# A helical minibinder against a Paenibacillaceae helix-turn-helix protein

The starting design was a 69-residue minibinder that laid its first and third helices against a helix-turn-helix domain-containing protein from Paenibacillaceae.

Target sequence: MEKENDPGIITDSELLGLIEAAKKKDPTAMLKLIELYKEDIVRISNFIYMPTEDAISAITLEFLESILKAESSSGE

Starting binder sequence: SISKKFKKLIKDMARNLAKKYGVDPDEVVKIVDKEIEYYEKEGGSYKSLLAIAIIIIVIILQLALKKNQ

Structure prediction before any mutation:
């Protein structure tokens, strides 16, 4: 199924690697995480009472922040 | 083992978001736990499980906007 391996399809191991890199503030990894969920973010943004572009930005930022804060804050 | 650790990640994200916006974290975690169980039974990937966090973010943001009224 190599033809379906585009930015929206990722193995579990690859996803964990992106999360690990994003926790180190790697901008490429952060952008890839956003790209993976861009369709979901845009689709779901329409359910919020705010302009779509503002909703997308808010969801994206909270998504990244939540990933960065998880595990490290629970470990401390 | 890996699945358990990833489930903890998603639940931690949901709990932290609920606390940040003044939503009952126990209620949010219960919903997330139920959704994780459903996706796990259907053979969900880590990508699908992490998408639950996006849904929780939207719910919490919508509740936060309503609170300003």
């Amino acid at each position: 199924m190599e033809k379906e391996n585009d930015p929206g399809i990722i193995t579990d191991s690859e996803l964990l690697g992106l999360i690990e890199a994003a926790k180190k503030k790697d901008p490429t990894a952060m952008l890839k995480l956003i790209e993976l969920y861009k369709e979901d973010i845009v689709r779901i943004s329409n359910f919020i009472y705010m302009p779509t572009e503002d909703a997308i930005s808010a969801i994206t930022l909270e998504f990244l922040e939540s990933i960065l804060k998880a595990e490290s804050s629970s470990g401390e | 083992s890996i699945s358990k650790k990833f489930k903890k990640l998603i639940k931690d994200m949901a709990r932290n978001l609920a606390k940040k916006y003044g939503v009952d974290p126990d209620e949010v975690v219960k919903i997330v736990d139920k959704e994780i169980e459903y996706y796990e039974k259907e053979g969900g990937s880590y990508k699908s499980l992490l998408a639950i966090a996006i849904i929780i973010i939207v719910i919490i943001l919508q509740l936060a906007l309503k609170k300003n009224q």

Helix 1 ran from the target's Leu15, Leu16 and Ile19 to its Glu62 and Glu65. Helix 3 began beside target Asp12 and Tyr37, crossed a hydrophobic surface and ended near Tyr49 and Met50.

All structures were computed, and every verdict on binding was a prediction from a modeled interface, not a measurement. Each candidate carried one swap in the reference, the best design up to that point.

## The start of helix 3 and the middle of helix 1

Versus the starting design, the Tyr46Val candidate was predicted to be the stronger binder. Tyrosine had rested against target Asp12 and hydrogen-bonded to it through the backbone; valine kept only the packing. Binder Ile54 also reached target Ile44. A compact side chain may have let the helix settle better, and this candidate became the reference.

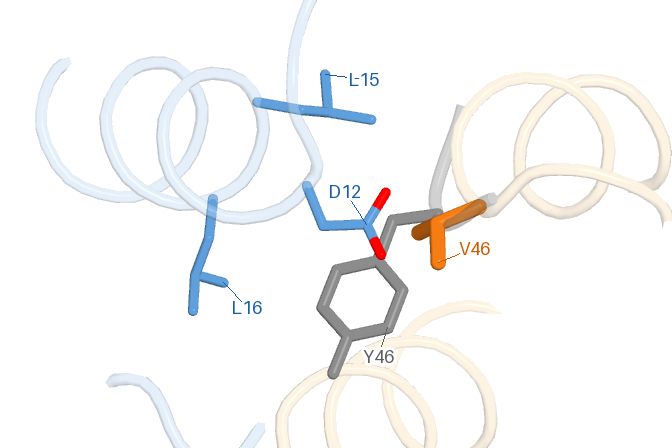
Tyr46Val, with the old side chain in gray, the new one in orange, and target Asp12, Leu15 and Leu16 in blue. The close-ups each come from a single predicted structure, whose polar contacts are dashed; the text goes by what most predictions agree on, which may be fewer bonds.

The takeaway for Lys47Arg was that predicted binding held steady. Arginine preserved lysine's hydrogen bonds with target Leu36 and Tyr37 and added a salt bridge to Asp40, but no longer packed against Leu36. The ion pair brought no net benefit, so lysine stayed.

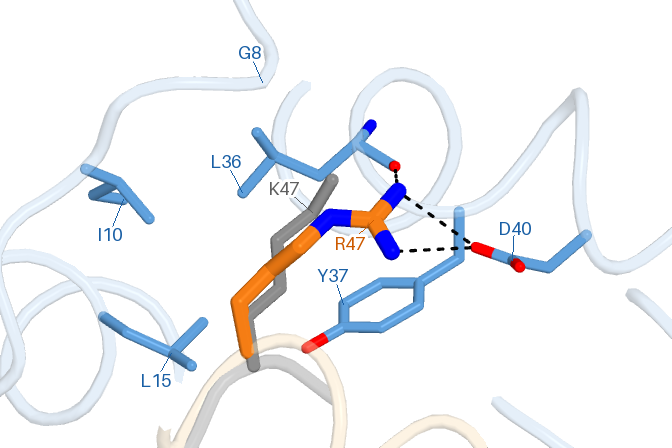
Lys47Arg near target Leu36, Tyr37 and Asp40.

Met13Phe greatly destabilized the modeled complex. Methionine had nestled against target Phe63, Ser66 and Ile67, whereas the candidate could not be placed reliably. A rigid ring may not have fitted where a flexible chain did.

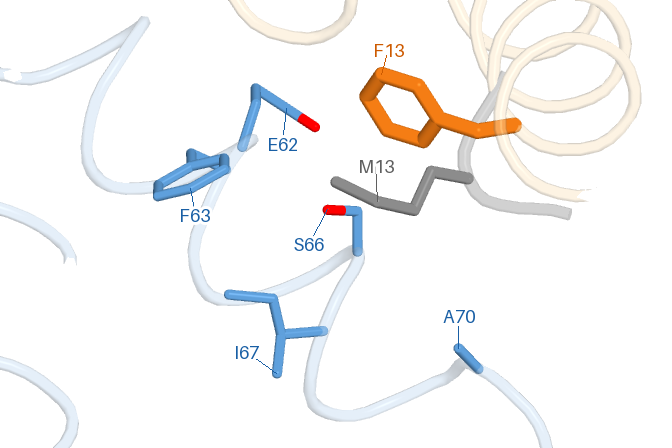
Met13Phe with target Phe63, Ser66 and Ile67.

Against the reference, Val46Pro was expected to bind about equally well. Proline, often tolerated at the start of a helix, leaned on target Asp12 as valine had. A few distant contacts lapsed without evident cost, and valine was retained.

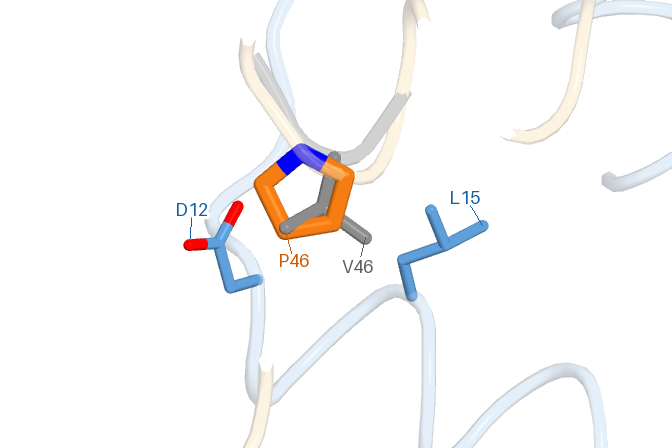
Val46Pro beside target Asp12 and Leu15.

## Along helix 3 and its entry loop

For Ala51Met, predicted binding improved. Alanine had reached only target Tyr37; methionine spanned Tyr37 and Asp40, probably helping by covering more surface without adding charge. Binder Val46 also gained target Leu15, while Ile55 replaced Ile54 against target Ile44. This candidate became the reference.

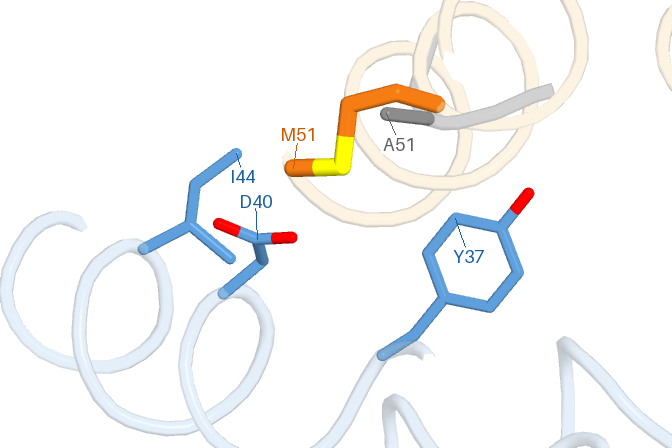
Ala51Met with target Tyr37, Asp40 and Ile44.

The computed outcome of Gln62Phe was a less stable complex. Glutamine had lain against target Tyr49 and hydrogen-bonded to its backbone, while phenylalanine merely grazed Phe47. The backbone of this target loop seemed to favor a polar partner.

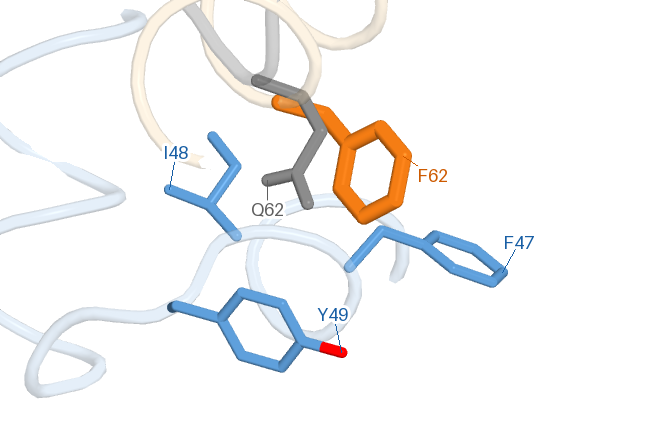
Gln62Phe beside target Phe47, Ile48 and Tyr49.

Compared with the reference, Ser45Asn was predicted to be about as good a binder. Both small polar residues only brushed target Asp12 from the binder's loop, and the swap was not kept.

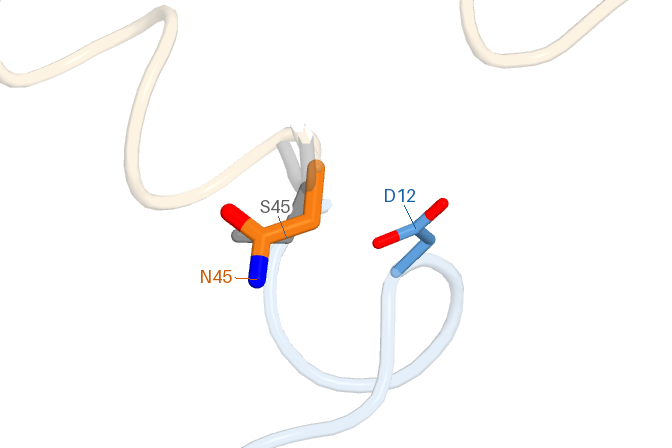
Ser45Asn near target Asp12.

With Leu65Val, computed binding stayed level. Leucine had packed against target Tyr49 and Met50, which the shorter valine only skimmed. Close packing at this end of the helix appeared dispensable, although leucine remained in the reference.

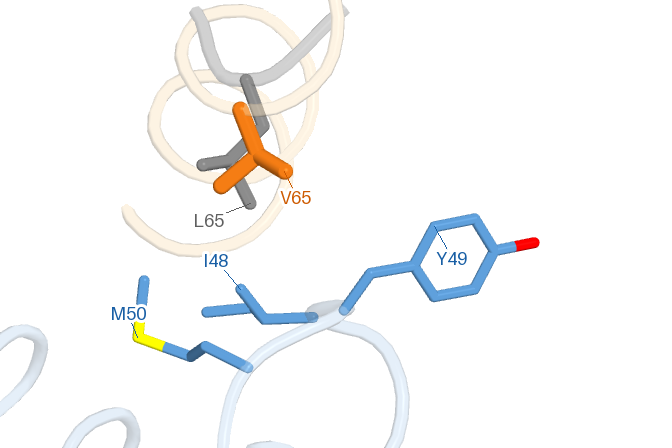
Leu65Val with target Ile48, Tyr49 and Met50.

Leu61Asp was predicted to destabilize the complex severely. Leucine had sat among target Ile48, Ala58 and Ile59, and no trustworthy binding arrangement emerged with aspartate. The likely cause was the cost of stripping water from a charge to bury it among nonpolar groups.

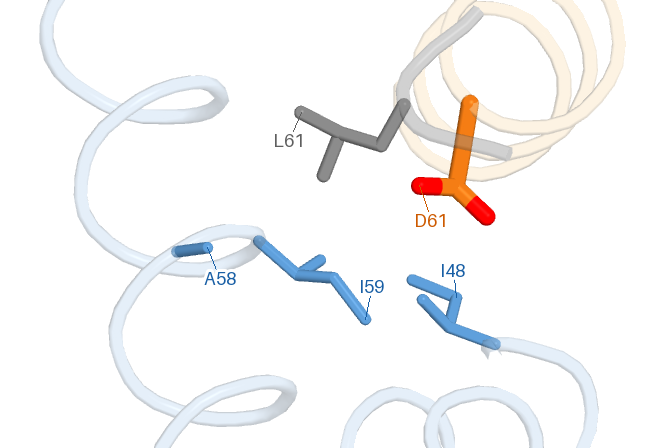
Leu61Asp, overlaid on the earlier design's pose, with target Ile48, Ala58 and Ile59.

## The start of helix 1

Versus the reference, Phe6Arg was modeled as the weaker binder. Phenylalanine had covered target Leu15, Leu16 and Ile19, but arginine made only glancing contact with Leu16. Binder Leu9 also lost target Ile19, suggesting that a charged residue over this greasy patch loosened the helix.

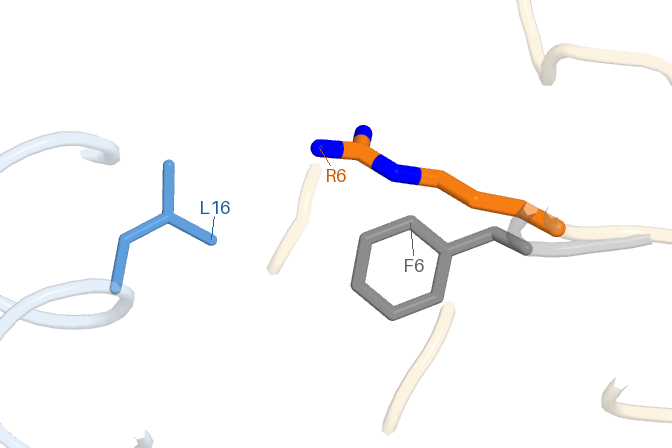
Phe6Arg near target Leu16, with the old binder overlaid on the new pose.

The takeaway for Phe6His was that predicted binding deteriorated. Histidine kept none of phenylalanine's packing and found no lasting partner, although helix 3 picked up contacts with target Leu16 and Ile19. Together with the arginine result, this pointed to a need for hydrophobicity that a polar ring could not meet.

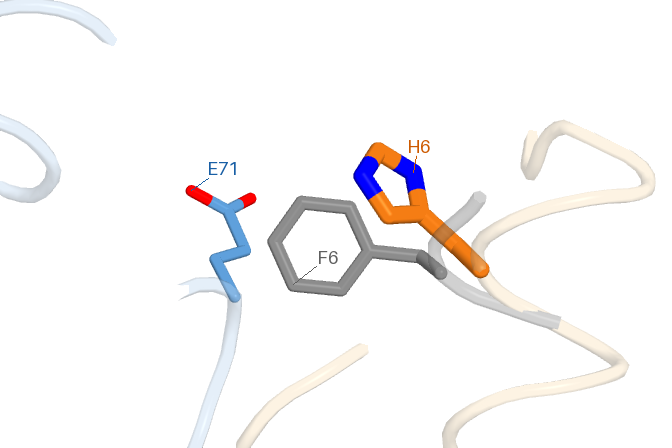
Phe6His and target Glu71, with the old binder overlaid on the new pose.

## The face and flanks of helix 3

Met51Glu destabilized the computed complex. Glutamate still lay against target Tyr37 and Asp40, but brought its negative charge close to that of Asp40. Repulsion plausibly outweighed a new salt bridge between binder Lys47 and the same aspartate.

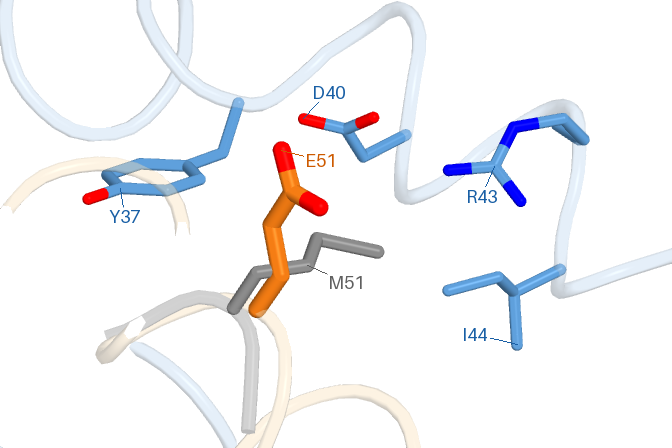
Met51Glu among target Tyr37, Asp40, Arg43 and Ile44.

Relative to the reference, Leu65Glu was expected to bind more weakly. Glutamate retained leucine's contact with target Met50 but lost Tyr49. Because valine had loosened this packing without penalty, the charge was a likelier cause than the missing contact.

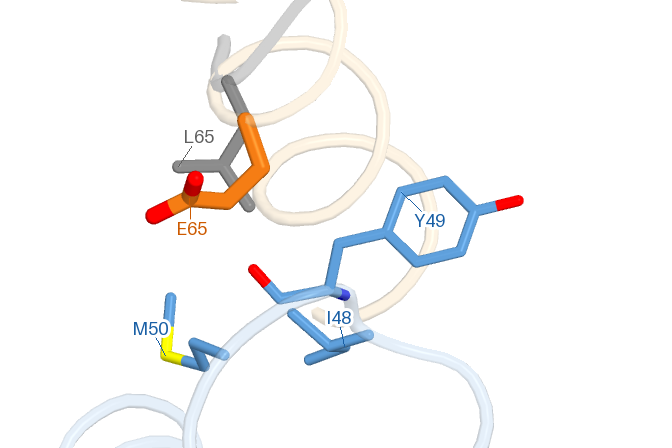
Leu65Glu beside target Ile48, Tyr49 and Met50.

For Ile55Val, predicted binding was essentially unchanged. Valine met target Ile44 as isoleucine had, so the extra carbon seemed to matter little. The reference kept isoleucine.

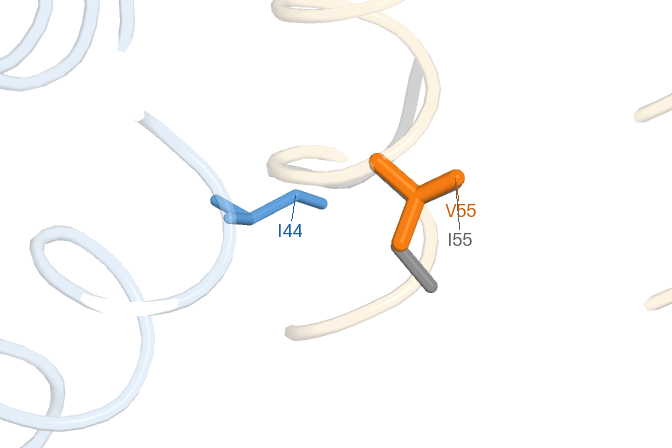
Ile55Val next to target Ile44.

The modeled outcome of Val58Phe was a less stable complex. Valine had fitted among target Ile44, Ile48 and Ile59. Phenylalanine traded Ile59 for Phe47, and binder Ile55 came off target Ile44. The ring was probably too bulky for valine's niche, despite being hydrophobic.

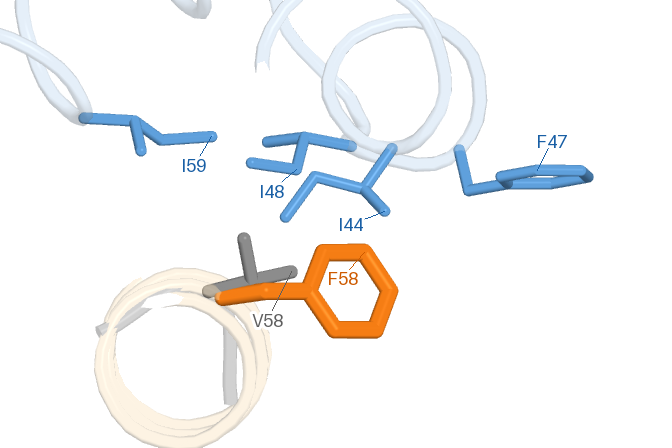
Val58Phe with target Ile44, Phe47, Ile48 and Ile59.

Versus the reference, Ala53Tyr was predicted to be a far stronger binder. Alanine had made no consistent contact, whereas tyrosine packed against target Ser66 and hydrogen-bonded to it. Other contacts shifted, with binder Leu9 moving from target Ile19 to Lys23 and binder Val46 gaining target Leu16. The benefit probably came from giving an idle position both reach and a hydrogen-bonding group. This candidate became the reference.

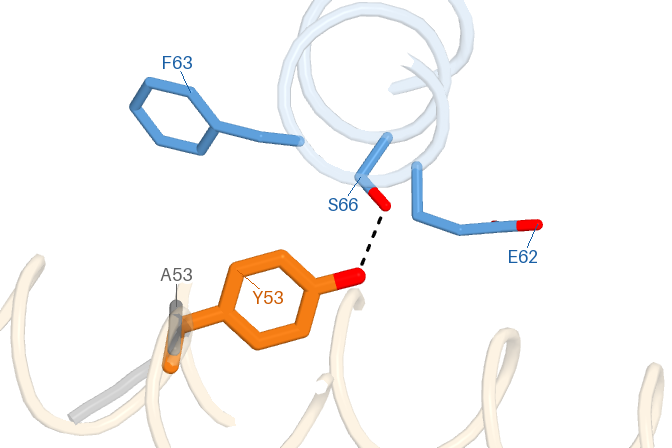
Ala53Tyr with target Glu62, Phe63 and Ser66.

With Ser45Tyr, predicted binding deteriorated sharply. Tyrosine packed against target Asp12, which serine had scarcely reached, and binder Leu9 exchanged target Lys23 for Ala70. Helix 3 even gained some packing, so the contacts did not explain the loss. Serine stayed.

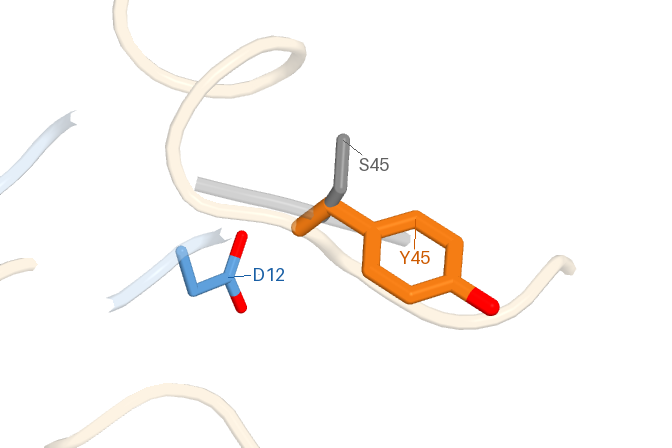
Ser45Tyr beside target Asp12.

## The interface as a whole

The best design was Tyr46Val+Ala51Met+Ala53Tyr. It had a confidently modeled interface and was predicted to bind far better than the start.

Final binder sequence: SISKKFKKLIKDMARNLAKKYGVDPDEVVKIVDKEIEYYEKEGGSVKSLLMIYIIIIVIILQLALKKNQ

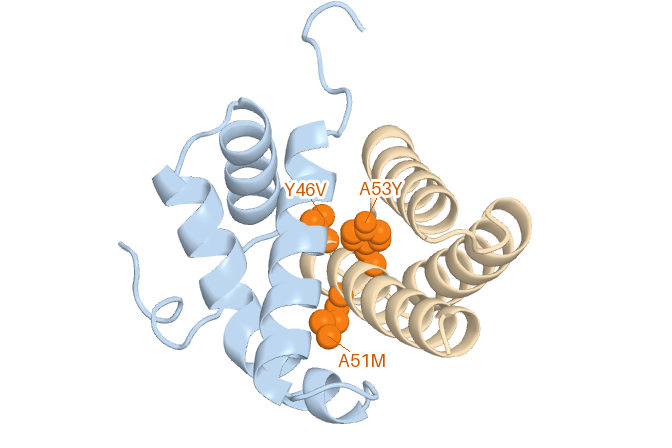
The final complex, with the target in pale blue, the binder in pale orange and the side chains changed from the start as orange spheres.

The predictions favored a hydrophobic face with side chains of matched size. On the binder, that meant Phe6 over target Leu16 and Ile19, flexible Met13 against target Ser66 and Ile67, and small Val58 with Leu61 against target Ile48 and Ile59. Binder Leu50, Ile54 and Ile57 surrounded target Phe63, and binder Lys20 and Tyr21 engaged target Glu62, though these positions were never varied.

Around that face, the models preferred a compact residue at binder position 46, a long uncharged one at 51, glutamine over phenylalanine at 62 and, most strongly, a tyrosine at 53 reaching target Ser66. Conservative swaps at binder positions 45, 47, 55 and 65 made little difference. The predictions argued against polar or charged residues at 6, acidic ones at 51, 61 and 65, and bulky rings at 13, 45 and 58.